# Designing a minibinder against a bacterial endonuclease

The target is a bacterial endonuclease, or possibly one domain of it: MKIAFDVDVIKHLPITQMVRQVSEWGYKYIEQSPHPRINPFYKHPKAGRDTMQEYKRALQNYGVEISSFIVVYRWSGPDEERRRAAVTNWKRMIEIAVDMGVQVINTELSGTPDEPEICEEMWYRSMEELLPIVEREGIRIEIQSHPLGFLRTER

The starting minibinder is: MNIEEKIELLWDKLESFFKKYKIDEEFIASGGNLKYIKNIGGIKVFVYIEKKGDWLVVSIKIDESNKKLSDEERLEYVSEAYKKLAKA

Computed backbone of the complex, before any changes:
Amino acid sequence: MKIAFDVDVIKHLPITQMVRQVSEWGYKYIEQSPHPRINPFYKHPKAGRDTMQEYKRALQNYGVEISSFIVVYRWSGPDEERRRAAVTNWKRMIEIAVDMGVQVINTELSGTPDEPEICEEMWYRSMEELLPIVEREGIRIEIQSHPLGFLRTER
Amino acid sequence: MNIEEKIELLWDKLESFFKKYKIDEEFIASGGNLKYIKNIGGIKVFVYIEKKGDWLVVSIKIDESNKKLSDEERLEYVSEAYKKLAKA
């Protein structure tokens, strides 16, 4: 079984130092959670060519790989304009994942449990819009069991 | 024991612990999280070991609800959590 470190708690470090720290702790894999210079929550991805090259160089220098990205966008509505913006941001993150050689994106459903029927419909619409790109690039999108978004646990 | 071997050992121990004490099997089945809480100097540090497909993902969260930590303090608490984990 492969073990990855989620870098959220050390995202304050410069990218090279972040990768070095993961390597010094003995991890070989990073899960890249939302990061202000790469894949910030709810915002268009920030990672341009220079940032991606900085990250790739650090990974190579310290013998570390990225196992997955965590991506968090409002792709389940209930606001359609925000849903469309989220899909645009998703498309850019898939481009970044492909460029970085990463095939797995972990995410959450989002939406609100107050309007579950609408959010579910809007989520399916978002998935249909992304499907051609996901299939073409061989990206696996995995939905985390928590937080539940428009689904809700009453146990 | 290196950190990867330690994480696998803790995963195996906690899984057996869950079975013995009927701890939430849904938590494991829904992508699996093992929560390891350390209290370090009055600050709660959460170490999560999550099963995500064929991966175990380790994440650390620090409870900063009562005190905002500096960048240096945050790294110190993460490192101390690893020391305690290695002793577990």

All structures and binding outcomes described here come from computer prediction, and none is measured.

1. With the starting binder as the template, what happens on swapping S to A at position 59 and Y to H at position 82? The design is predicted to bind more weakly. In the binder's fourth strand, A59 still touches the target's D6. In its second helix, H82 keeps tyrosine's contacts with the target's F5, W25 and Y27, hydrogen bond included. However, the binder's first helix loses contacts with the target's G26, Y27 and I3. Histidine may be too polar for this aromatic patch, but the swaps cannot be judged separately. The template stays.

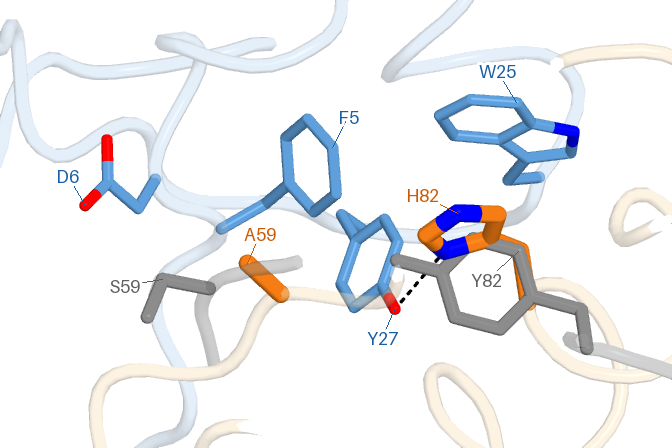
Y to H at position 82 and S to A at position 59 beside the target's F5, D6, W25 and Y27, with old side chains gray, new ones orange and target residues blue. Throughout, dashed lines are the polar contacts of just the one model drawn; the text follows the consensus of the predictions, so the two can differ.

2. How does the binder fare with I to W at position 60 and L to M at position 75? Computed binding goes down, and neither swap is kept. W60, in the fourth strand, meets the same target residues as isoleucine, F5 and V9. Flexible M75, in the second helix, adds the target's I10 and H12 to Q21 and W25. Yet the binder's I3 leaves the target's G26 and Y27, perhaps because the bulky tryptophan disturbs the fit.

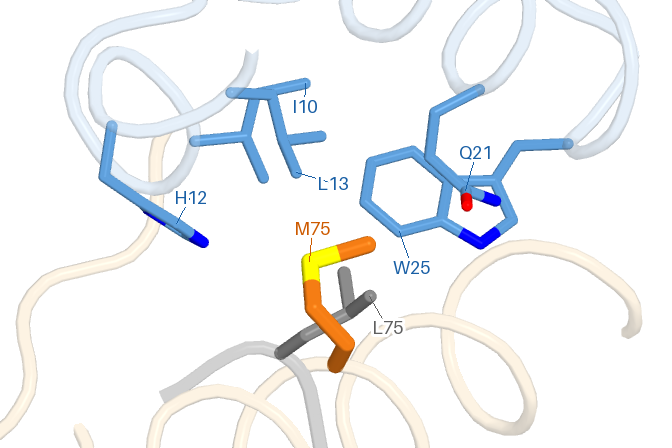
L to M at position 75, with the target's I10, H12, L13, Q21 and W25.

3. What about W to F at position 55 together with I to L at position 60? Predicted binding is essentially unchanged, so the template stands. The smaller ring of F55, in the fourth strand, loses the target's I3 but still covers K2, A4, Y29 and S67. L60 keeps the target's F5 and V9. Both swaps preserve the kind of side chain, which probably explains the tolerance.

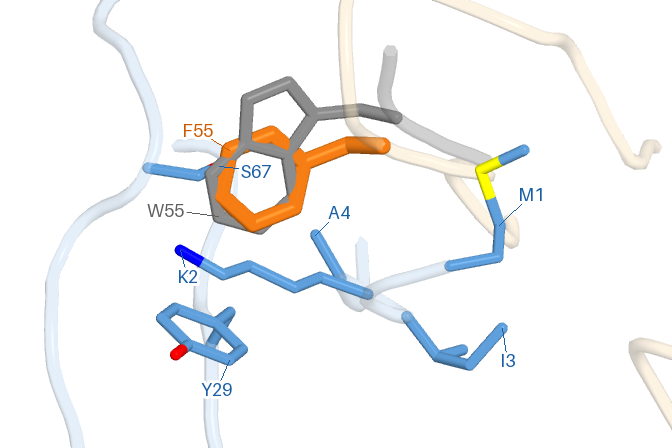
W to F at position 55, with the target's K2, I3, A4, Y29 and S67.

4. Does anything come of K to R at position 52 and K to F at position 61? Computed binding stays about level, and both are left behind. R52, in the third strand, keeps the positive charge, the salt bridge to the target's E31 and the contact with Q144. In the fourth strand, K61 only grazes the target's D8, and F61 finds no lasting partner, so little is traded.

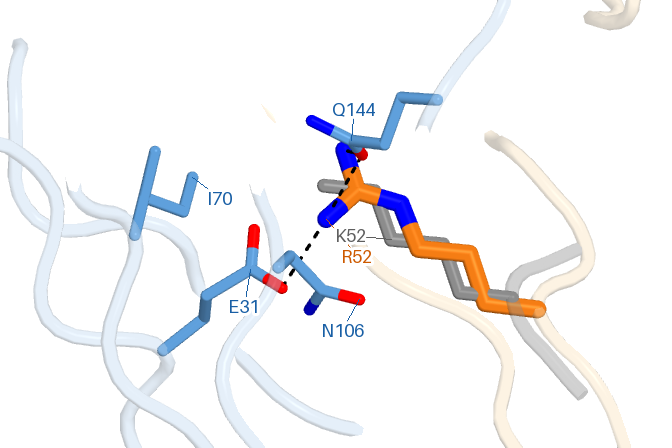
K to R at position 52, with the target's E31, I70, N106 and Q144.

5. And if the swaps are K to H at position 52 and S to K at position 59? The modelled interface is about as good as before, and the template remains. H52 replaces the salt bridge to the target's E31 with a hydrogen bond, while K59 lies against the target's D6 as serine does. A hydrogen-bond donor may therefore be enough at position 52.

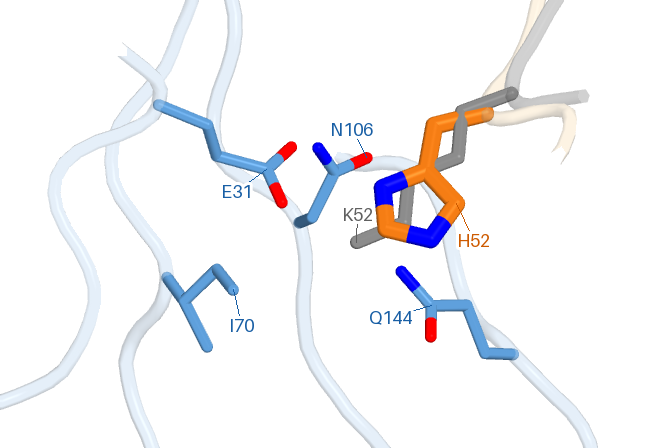
K to H at position 52, with the target's E31, I70, N106 and Q144.

6. What follows from W to L at position 55 and V to W at position 78? The modelled interface deteriorates, so the pair is dropped. Lacking a broad ring, L55 retains only the target's K2 and S67, giving up I3, A4 and Y29. V78, in the second helix, rests on the target's V9 and W25, whereas W78 makes no stable contact and the binder shifts. Plausibly one side chain is too small and the other too large.

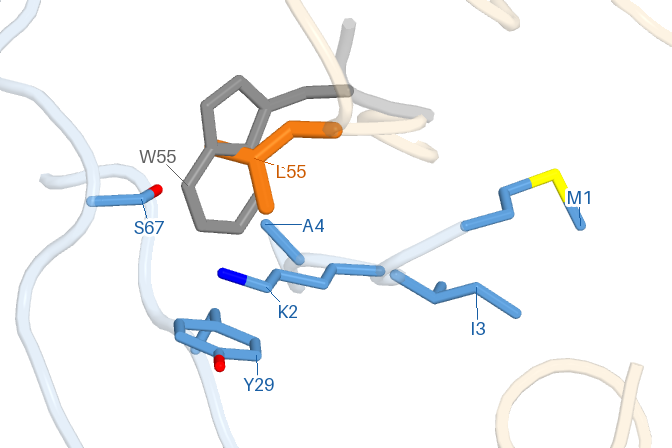
W to L at position 55, with the target's K2, I3, A4, Y29 and S67.

7. What is the effect of two loop swaps, D to S at position 54 and L to T at position 69? This design is predicted to bind more tightly and becomes the template. Position 54 merely brushes the target's M1 and K2 before and after, and position 69 has no persistent contact. Elsewhere, the binder's I7 gains the target's Y27. The swapped residues' own contacts do not explain the result.

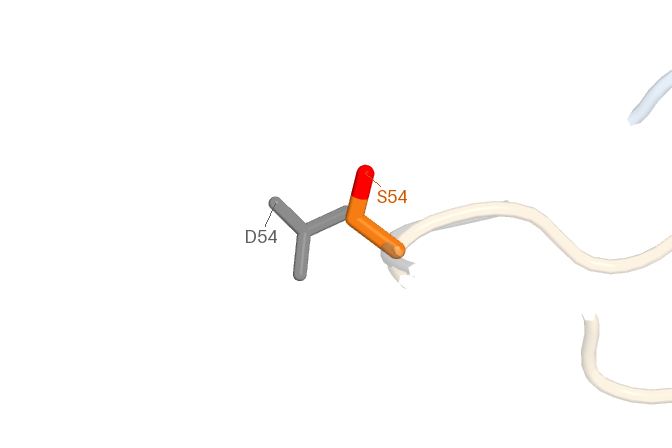
D to S at position 54, with no target residue near enough to draw.

8. How do V to Y at position 58 and V to I at position 78 work out? Computed binding goes down sharply, and both are rejected. The binder has no reliable predicted placement, so new contacts cannot be read. In the template, V58 pairs its backbone with the target's A4 and D6, as neighboring strands do in a sheet, and tucks its side chain against F5 and Y27. Tyrosine may not fit there, while the change at 78 adds just one carbon.

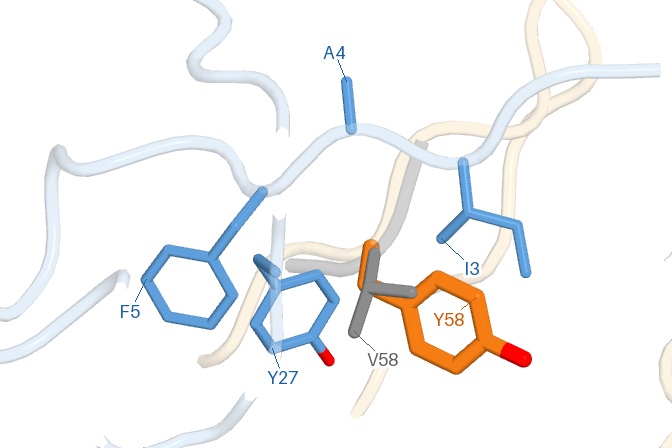
V to Y at position 58, with the target's I3, A4, F5 and Y27.

9. What if V to I at position 78 comes with Y to F at position 82? Predicted binding is improved, and both swaps enter the template. I78 sits on the target's V9 and W25 with a little more nonpolar bulk than valine. F82 gives up the hydrogen bond to the target's Y27 but keeps its ring against F5, W25 and Y27. This hydrophobic patch seems to suit the pair, though neither earns the credit alone. Tolerance of I78 also points to Y58 as the likelier problem in design 8.

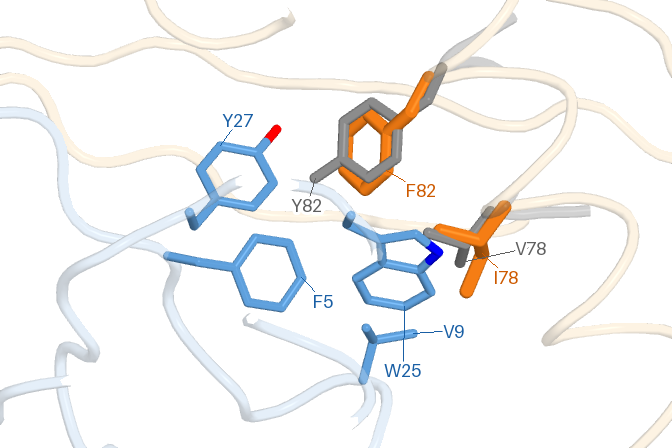
Y to F at position 82 and V to I at position 78, with the target's F5, V9, W25 and Y27.

10. Where do K to Y at position 61 and F to N at position 82 lead? The design is predicted to bind far more weakly and is set aside. Y61 only skims the target's D6, D8 and V9. Small, polar N82 hydrogen-bonds to the target's Y27 but no longer reaches F5, and the binder's I7 loses that same Y27. The hydrogen bond appears to be a poor substitute for a ring.

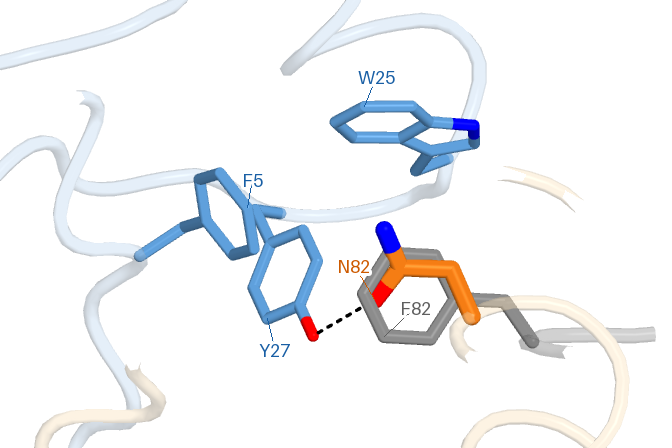
F to N at position 82, with the target's F5, W25 and Y27.

11. How does L to Q at position 75 combine with F to N at position 82? The pair is computed to be strongly unfavorable, leaving the template as it is. L75 lies on the target's L13 and W25, but Q75 holds neither. N82 again misses the target's F5, and the binder moves. Making the second helix more polar probably loosens its hold on this nonpolar surface.

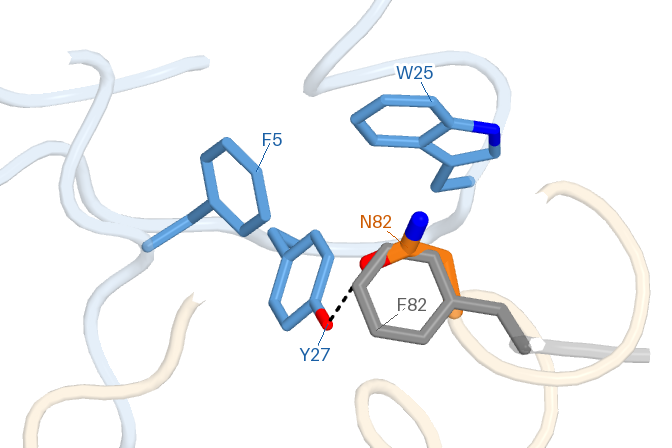
F to N at position 82, beside the target's F5, W25 and Y27.

12. What do S to K at position 30 and N to I at position 33 do? Predicted binding is reduced, and neither carries forward. These positions, in the binder's first and second strands, have no steady target contact in the template. I33 gains none, and K30 just grazes the target's R155. Like charges could repel there, but the contacts offer little explanation.

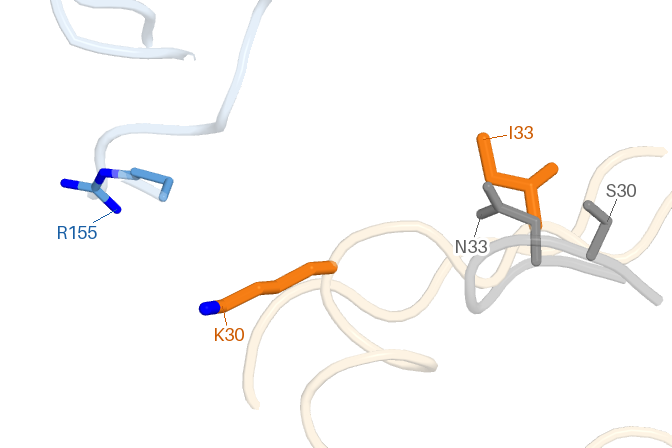
S to K at position 30 and N to I at position 33 near the target's R155, with the old binder overlaid on the new pose.

13. What happens when S to K at position 30 is paired with K to F at position 35? Computed binding falls, so the template holds. K30 now touches the target's H146 and hydrogen-bonds to the backbone of E154, while position 35, in the second strand, stays clear of the target. These added contacts do not account for the decline. K30 is a suspect, being shared with design 12, but is never tested alone.

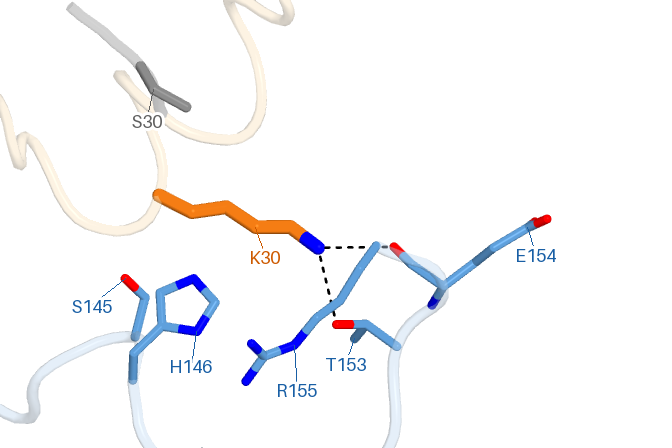
S to K at position 30 near the target's S145, H146, T153, E154 and R155, with the old binder overlaid on the new pose.

14. What results from I to L at position 60 with F to N at position 82? The modelled interface deteriorates greatly, and the design is discarded. L60 makes only faint contact with the target's F5 and V9, and N82 also loses F5. Since L60 is tolerated in design 3 and every design with N82 fares much worse, the missing ring is the likelier cause.

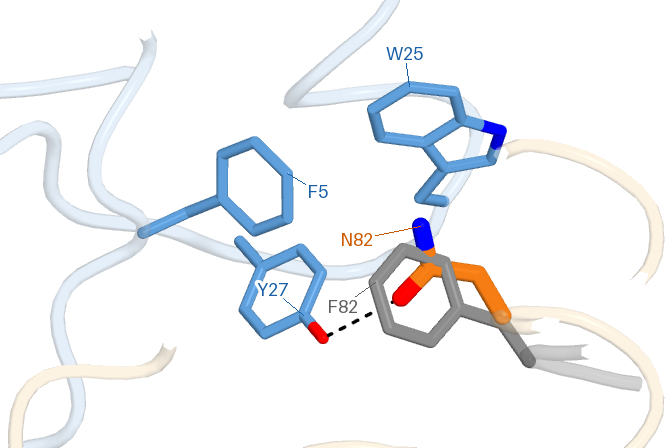
F to N at position 82, shown against the target's F5, W25 and Y27.

15. How about S to E at position 54 and V to T at position 57? Predicted binding is greatly reduced, and the template is retained. E54 hardly touches the target's M1 and K2, and T57, in the fourth strand, meets the target's E31 as valine does. Still, the binder shifts and its first helix loses contacts. Both acidic residues tried at 54 appear in designs that trail their serine counterparts, so charge may matter, but the local contacts give no clear cause.

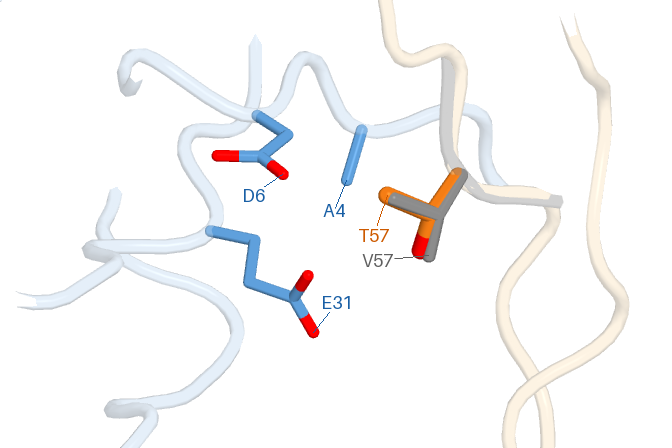
V to T at position 57, with the target's A4, D6 and E31.

16. What comes of E to R at position 4 and K to A at position 61? Computed binding drops steeply, and neither is adopted. E4, in the first helix, forms a salt bridge and a backbone hydrogen bond with the target's K28 and touches I3 and Y27. R4 loses all of this, and its helix neighbors lose contacts too. Position 61 has no firm partner either way, so reversing the charge facing K28 is the more plausible cause.

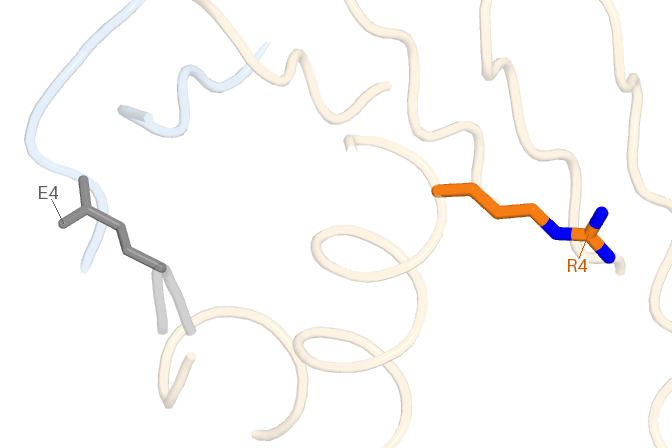
E to R at position 4, with the old binder overlaid on the new pose and no target residue close enough to draw.

17. How does the design respond to I to E at position 62 and D to E at position 71? It is predicted to bind much more weakly and is not kept. No dependable placement emerges. In the template, I62 ends up just brushing the target's V9 from the fourth strand, and D71, in the second helix, rests on the target's H12. A charge beside nonpolar V9 could be costly, as could disturbing the binder's own fold, but this is speculation.

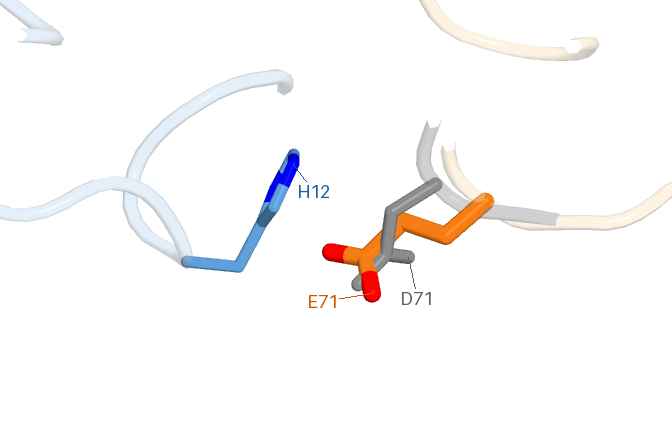
D to E at position 71, with the target's H12.

18. What do W to F at position 55 and F to Y at position 82 bring? The combination is computed to be highly unfavorable, and the template stays. F55 loses the target's I3 and A4, Y82 loses the target's F5, and the binder's E4 loses its hydrogen bond to the backbone of the target's K28. F55 and Y82 coexist without penalty in design 3, so their effect seems to depend on the surrounding sequence.

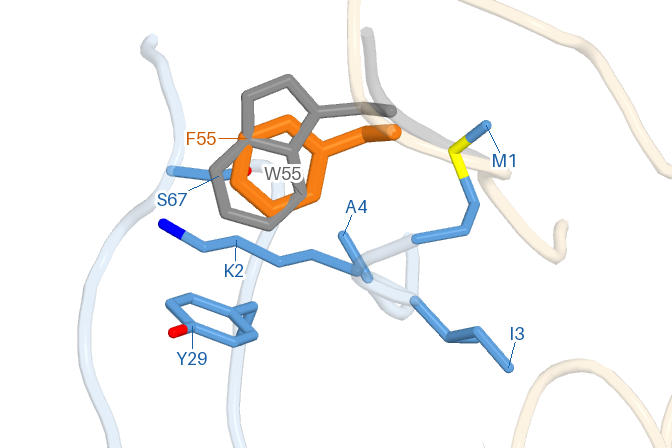
W to F at position 55, beside the target's K2, I3, A4, Y29 and S67.

The best overall is design 9, which is predicted to bind far more tightly than the starting binder and has a confidently modelled interface. It carries D to S at position 54, L to T at position 69, V to I at position 78 and Y to F at position 82.

Its sequence is: MNIEEKIELLWDKLESFFKKYKIDEEFIASGGNLKYIKNIGGIKVFVYIEKKGSWLVVSIKIDESNKKTSDEERLEYISEAFKKLAKA

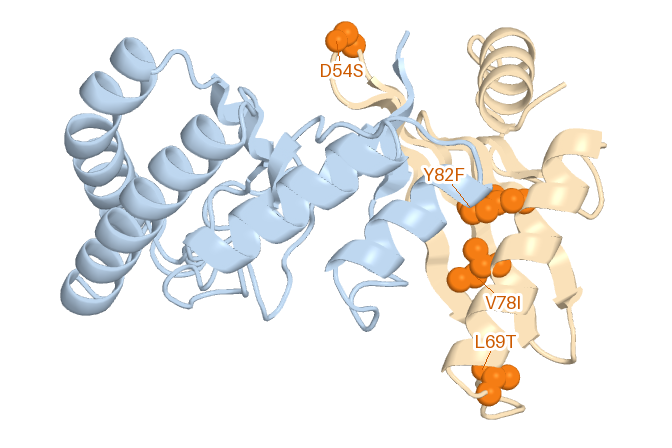
The whole final complex, with the target pale blue, the binder pale orange and side chains that differ from the start as orange spheres.

For this target, the predictions favor a binder strand that pairs through L56 and V58 with the backbone of the target's K2, A4 and D6. That strand does best with a broad aromatic ring at 55, a compact hydrophobic residue at 58 and a medium aliphatic one at 60. The target's patch of F5, V9, L13, W25 and Y27 favors a nonpolar helix face, here the binder's L75, I78 and F82. At the edges, the predictions favor an acid at binder position 4 for the target's K28, hydrophobic residues at 3 and 7 for its Y27, and a positive or hydrogen-bonding side chain at 52 for its E31.

Although the swaps are only tested in pairs, the predictions argue against very bulky residues at 58, 60 and 78, polar ones at 75 and 82, and a positive charge at 4. More tentatively, they disfavor lysine at 30 and acids at 54 and 62.